# Nanobody mutations against Piscirickettsia SdhE

The target is the FAD assembly factor SdhE from Piscirickettsia.

Target sequence: MLLDSDSKRLRWACRRGMLELDLVLQPYVEKAYDGSSDRHKELFCKLLAEADQDLFIWFTQRETPKDSELADIVKVVLEYTQL

Starting nanobody (VHH) binder, numbered sequentially along the chain: QVQLVETGGGLVQAGGSLRLSCAASGNISSILIMGWFRQAPGKQRELVAAILGDRSTAYADSVKGRFTISRDNTKGSVYLQMNSLKPEDTAVYYCAAIVKGRRGPEYDYWGRGTQVTVSS

Co-folded model of the target and the binder:
Amino acid sequence: MLLDSDSKRLRWACRRGMLELDLVLQPYVEKAYDGSSDRHKELFCKLLAEADQDLFIWFTQRETPKDSELADIVKVVLEYTQL
Amino acid sequence: QVQLVETGGGLVQAGGSLRLSCAASGNISSILIMGWFRQAPGKQRELVAAILGDRSTAYADSVKGRFTISRDNTKGSVYLQMNSLKPEDTAVYYCAAIVKGRRGPEYDYWGRGTQVTVSS
Repeated sequence: MLLDSDSKRLRWACRRGMLELDLVLQPYVEKAYDGSSDRHKELFCKLLAEADQDLFIWFTQRETPKDSELADIVKVVLEYTQL
Repeated sequence: QVQLVETGGGLVQAGGSLRLSCAASGNISSILIMGWFRQAPGKQRELVAAILGDRSTAYADSVKGRFTISRDNTKGSVYLQMNSLKPEDTAVYYCAAIVKGRRGPEYDYWGRGTQVTVSS
């Protein structure tokens, strides 16, 4: 179970300096994260630990993550952003 | 199979405004992200604004509060409203697109660019 303080920390962490990632991550954290399931919250935190280049190729749908948990949360984030 | 054409560049006094347009044609339904890049002489090309879908936008710190990216999905057009222009904004501005199903970490299509010159 992730707390409201994690949501504030995650908003900070989602400013990654790569504008393309900000397009995807910021709306999700600002509007979807707090209402998401505990599993999705945990998986999203796991996702943010990945390198910017990996996030880029996943969110632009060039590749799918090999880790099935990462693939699940990437799909959830893409669906929220209507990708 | 996507073509991008920029218009709206020109010469403007510092403090002035310009509006750049990018017309997209071809398989525009495949476009995920549209971005405006700029390249000043002797400098690396930099992304200054990007838009995902019809509402999510992001800006480089150097242009935040002065530039606004927007998209008209019915026409496939993307715009860059540039206010409070500075001589440092002088560059060739390029429209670029990321489409589904391509490889690598790069933008897939680029316009030819439009020159913006801001005089002091």

All structures and binding effects described here are computed predictions, not measurements.

## Round 1: R102G and E106Y

Judged against the starting design, the R102G and E106Y variant has a firmer predicted hold on the target. Both positions lie in the binder's CDR3. Residue 102 only grazes target R62 before and after, and residue 106 keeps its backbone hydrogen bond to that arginine. Elsewhere, binder K64 no longer sits close to the like-charged target R15, which may ease repulsion. Neither mutation can be credited alone, and both enter the working design.

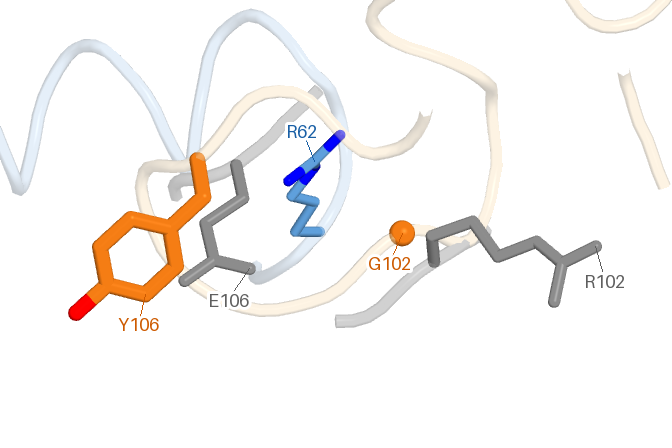
E106Y and R102G near target R62, with old side chains in gray, new ones in orange and target residues in blue. Each close-up shows one of several predicted models, with close polar atoms joined by dashes; the text goes by what most predictions agree on, which may be fewer bonds.

## Round 2: G104S

G104S is predicted to make the binder stickier toward the target. Glycine and serine at this CDR3 position make the same backbone hydrogen bond to target R62, so local contacts do not explain the gain. Serine may restrict the loop to a useful shape. Farther away, binder L52 gains contact with target V24, while binder K64 returns to the vicinity of target R15. G104S is carried forward.

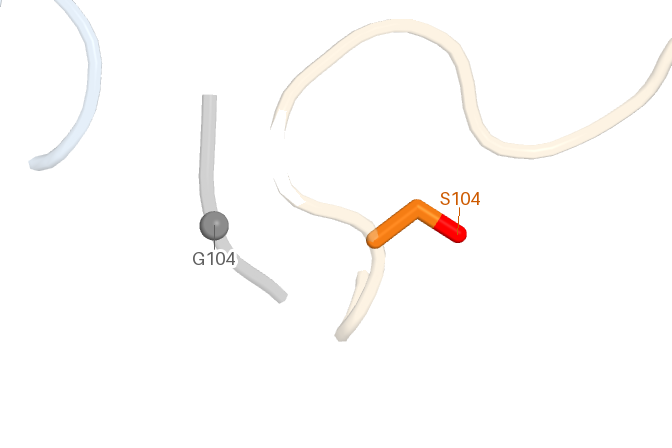
G104S, with the old binder laid onto the new pose and no target residue close enough to draw.

## Round 3: P105E

P105E and the working design come out about equivalent in predicted binding. The CDR3 proline only brushes target F56, and glutamate lies just as loosely against target Q53 and F56. This peripheral position appears to need no proline ring and to gain nothing from a negative charge. P105 stays.

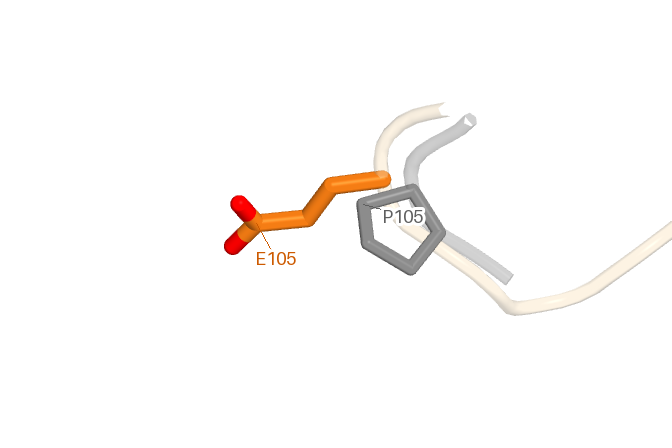
P105E, with no target residue close enough to draw.

## Round 4: L52Q and G101E

Together, L52Q and G101E reduce predicted affinity. In CDR2, L52 rests against target L23, V24 and T81. Glutamine hydrogen-bonds to the backbone of target L23 and lies against L23 and L83, giving up V24 and T81. In CDR3, G101 makes a backbone-to-backbone hydrogen bond with target T60, whereas glutamate only skims target T60 and Q61.

Either a polar group in a largely nonpolar patch or the lost backbone bond could account for the drop. Neither mutation is kept.

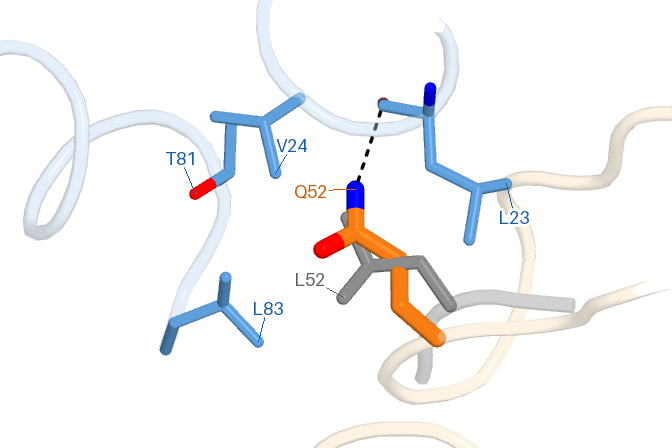
L52Q among target L23, V24, T81 and L83.

## Round 5: L52F

Once L52F is introduced, the nanobody is expected to be a weaker binder. Phenylalanine meets the same target residues as leucine, L23, V24 and T81, so no lost partner explains the result. The patch may suit a branched aliphatic side chain better than a larger, flat ring. L52 is retained.

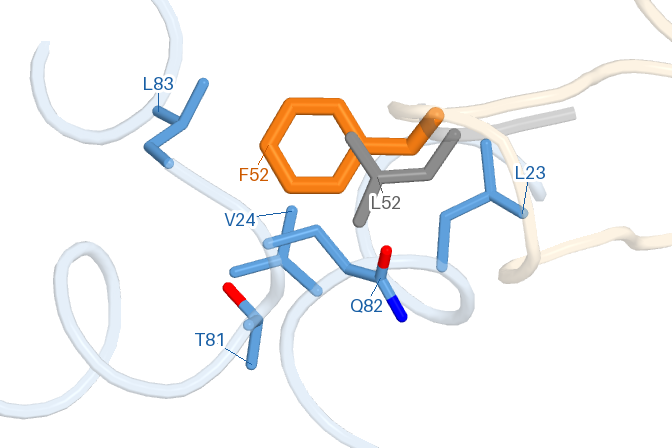
L52F beside target L23, V24, T81, Q82 and L83.

## Round 6: S56T and Y106I

The variant with S56T and Y106I shows greatly reduced predicted binding. In CDR2, threonine trades the serine's hydrogen bond to the backbone of target L23 for simple contact with that residue. In the working design, binder Y106 now nestles against target M18, E20 and F56, hydrogen-bonds to E20, and bonds through its backbone to target R62. Isoleucine retains only faint contact with F56 and R62.

The missing ring and hydroxyl are a plausible main cause, although S56T may contribute. Both mutations are dropped.

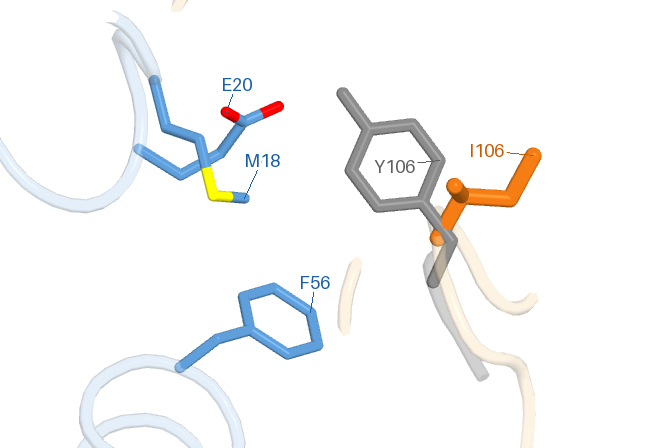
Y106I with target M18, E20 and F56.

## Round 7: P105M and Y106H

With P105M and Y106H, the predicted hold on the target is neither firmer nor looser than the working design's. Methionine at 105 makes only glancing contact with target Q53 and F56. Histidine at 106 loses target M18 but still lies against target E20 and F56 and preserves the hydrogen bonds to target E20 and R62. A polar aromatic ring seems able to do much of the tyrosine's job in this pairing. The working design is unchanged.

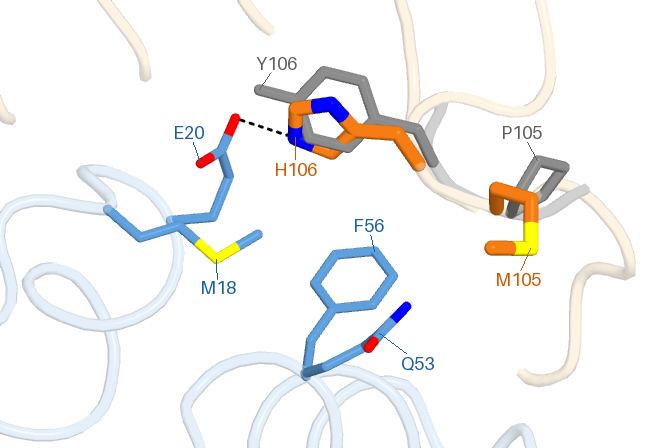
Y106H and P105M near target M18, E20, Q53 and F56.

## Round 8: Y59S

Y59S leaves the modelled binder no more or less sticky toward the target. Both side chains at this CDR2 position sit at the fringe of target L19, so the ring probably adds little. The hydrogen bond from binder S56 to the backbone of target L23 also disappears without evident cost, which suggests that it is dispensable. Y59 stays.

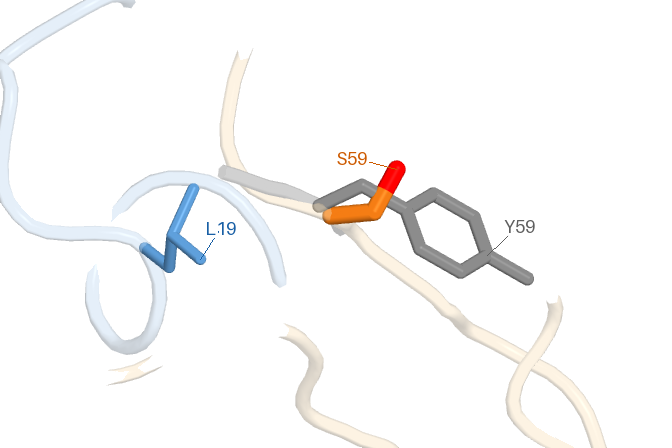
Y59S next to target L19.

## Round 9: S56Y

S56Y is stronger than the working design in predicted binding. The CDR2 serine's bond to the backbone of target L23 gives way to a tyrosine that lies along target Q26, P27 and E30 and hydrogen-bonds to E30. The ring probably helps by covering helix surface that serine cannot reach, with its hydroxyl well suited to the glutamate. Binder K64 also moves away from target R15 again. S56Y joins the working design.

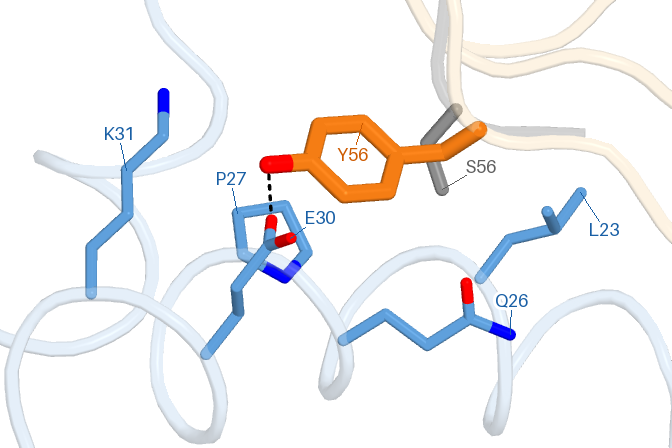
S56Y alongside target L23, Q26, P27, E30 and K31.

## Round 10: G102A

G102A counts as affinity-reducing in the predictions. The CDR3 glycine has only slight contact with target T60 and R62, and alanine keeps just that with R62, which hardly explains the loss. The loop may need a backbone conformation that glycine adopts more easily than other residues. G102 is retained.

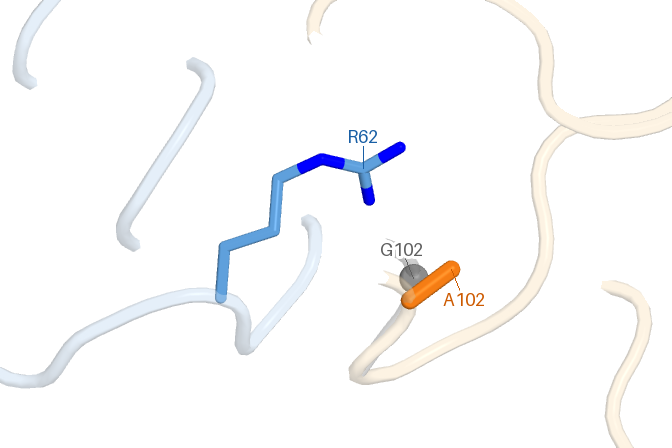
G102A near target R62.

## Round 11: K100R

With K100R in place, the nanobody is predicted to bind neither more tightly nor more weakly. The CDR3 lysine grazes target T60, Q61 and Q82, while arginine hydrogen-bonds to target T81, including its backbone. The new bonds bring no clear benefit, perhaps because they only replace bonds to water. K100 stays.

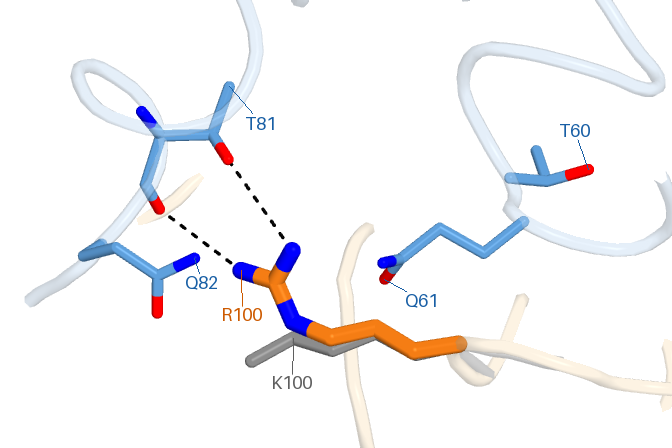
K100R among target T60, Q61, T81 and Q82.

## Round 12: Y106H

The variant with Y106H alone shows reduced predicted binding. Histidine keeps the hydrogen bonds to target E20 and R62 and the contact with target F56, but it no longer fits snugly against target M18 and E20. The smaller ring probably fills the site less well.

In round 7, where this mutation is part of a neutral pair, histidine still lies against E20. That variant also differs at binder positions 56 and 105, so the cause of the difference is unresolved. Y106 is retained.

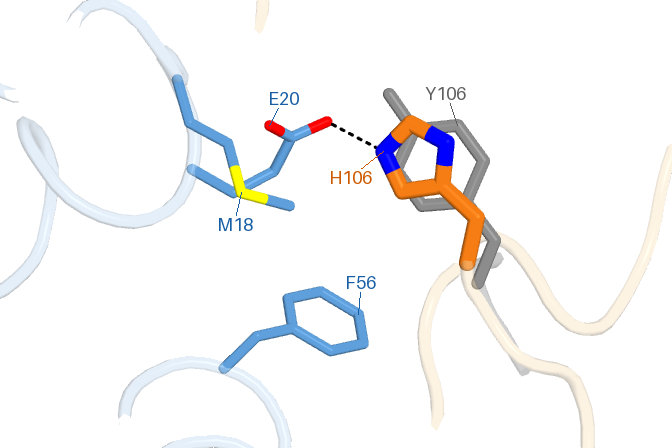
Y106H with target M18, E20 and F56.

## Round 13: Y107P

Compared with the working design, the Y107P variant has a far looser predicted hold. In CDR3, Y107 rests against target E20 and hydrogen-bonds to it. The proline variant cannot be placed reliably on the target, so its contacts are unknown. Proline removes the ring, the hydroxyl and the backbone NH, and it may also distort the loop. Y107 stays.

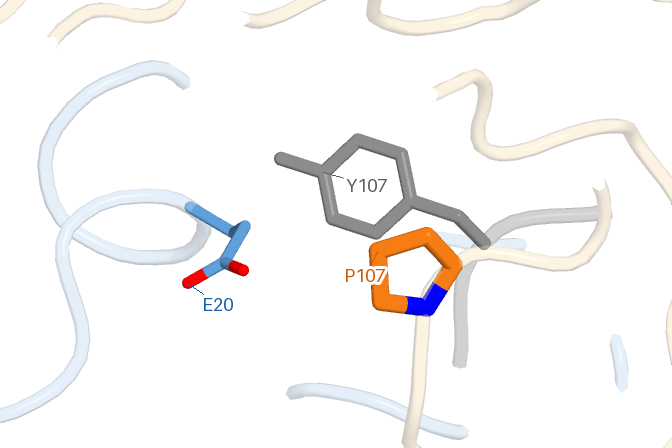
Y107P near target E20.

## Round 14: A58V

A58V makes no appreciable difference to the binder's predicted stickiness. Alanine and valine at this CDR2 position both sit against target L19 and L23. There seems to be room for a slightly larger nonpolar group, but it picks up no new partner. A58 is retained.

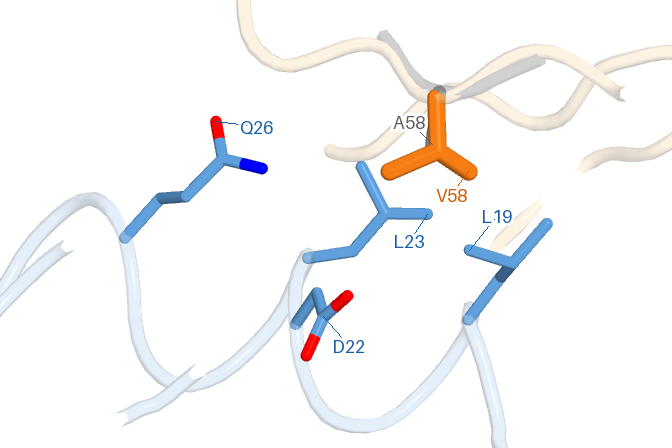
A58V beside target L19, D22, L23 and Q26.

## Round 15: Y56K and G101L

The combination of Y56K and G101L is far weaker than the working design in predicted binding. Lysine at 56 abandons the tyrosine's contacts with target Q26, P27 and E30 and only brushes target L23 and T81. Despite its positive charge, it forms no salt bridge with E30.

Leucine at 101, like glutamate earlier, loses the backbone bond to target T60 and merely skims T60 and Q61. Binder L52 also shifts from target V24 and T81 to L83. The loss cannot be divided between the mutations, and neither is kept.

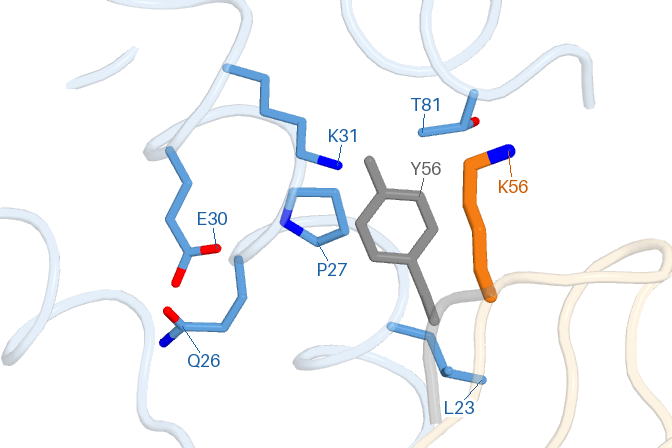
Y56K with target L23, Q26, P27, E30, K31 and T81.

## Round 16: G102V

G102V sharply reduces predicted affinity. Valine gains a backbone hydrogen bond to target R62, where glycine only grazes target T60 and R62, so the contacts do not account for the drop. With alanine unfavorable and the branched valine more so, the likely explanation is that this part of CDR3 needs glycine's flexibility or small size. G102 stays.

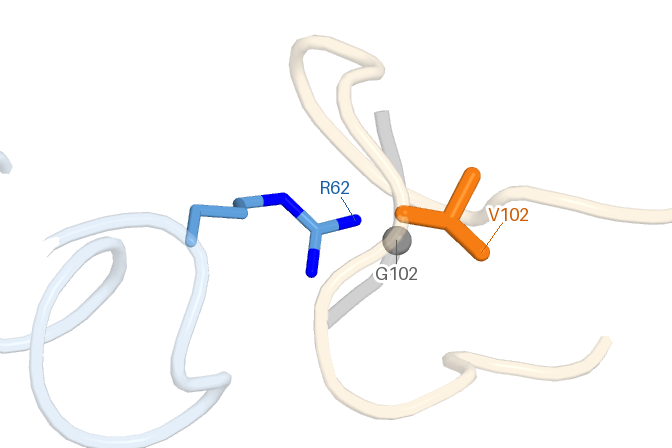
G102V near target R62.

## The final design

The best design overall is the one from round 9, carrying S56Y, R102G, G104S and E106Y. It is predicted to bind far better than the starting nanobody, and its interface is modelled with confidence.

Final sequence: QVQLVETGGGLVQAGGSLRLSCAASGNISSILIMGWFRQAPGKQRELVAAILGDRYTAYADSVKGRFTISRDNTKGSVYLQMNSLKPEDTAVYYCAAIVKGGRSPYYDYWGRGTQVTVSS

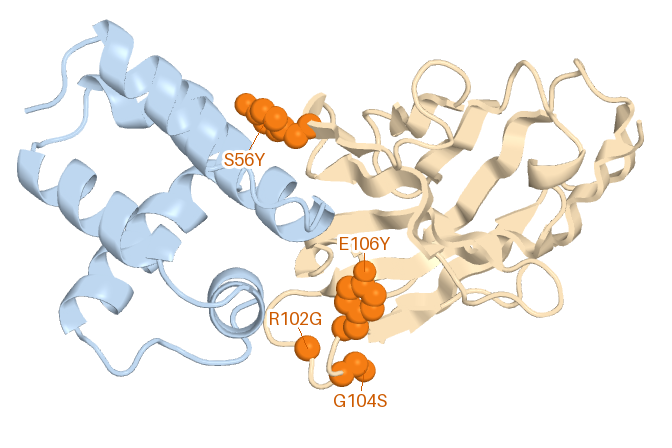
The whole final complex, with the target in pale blue, the binder in pale orange and side chains that differ from the start as orange spheres.

## What SdhE wants from a binder

The predictions favor aromatic side chains that can hydrogen-bond to the target's glutamates. Binder Y106 and Y107 both engage target E20, with Y106 also covering target M18 and F56. Binder Y56 lies along target Q26 and P27 and bonds to E30, which also forms a salt bridge with binder R55.

Aliphatic residues supply the nonpolar contact. Binder L47, I33, A58 and L52 together cover target L19, L23 and V24, while binder L32 and I98 meet target T60. Leucine is the preferred residue of those tried at 52, and alanine or valine serves at 58.

The target loop at R62 is held largely by the CDR3 backbone, through binder V99, S104 and Y106, with a salt bridge from binder D108. The predictions favor serine over glycine at 104 and glycine at 102. Glycine also looks safest at 101, where it bonds to target T60, although its replacements appear only in paired mutations.

Binder positions 59, 100 and 105 tolerate the changes tried but offer no predicted gain. The predictions argue against a side chain at 102, phenylalanine at 52, a smaller residue at 106 and proline at 107. They also caution against counting on an added hydrogen bond alone to improve binding.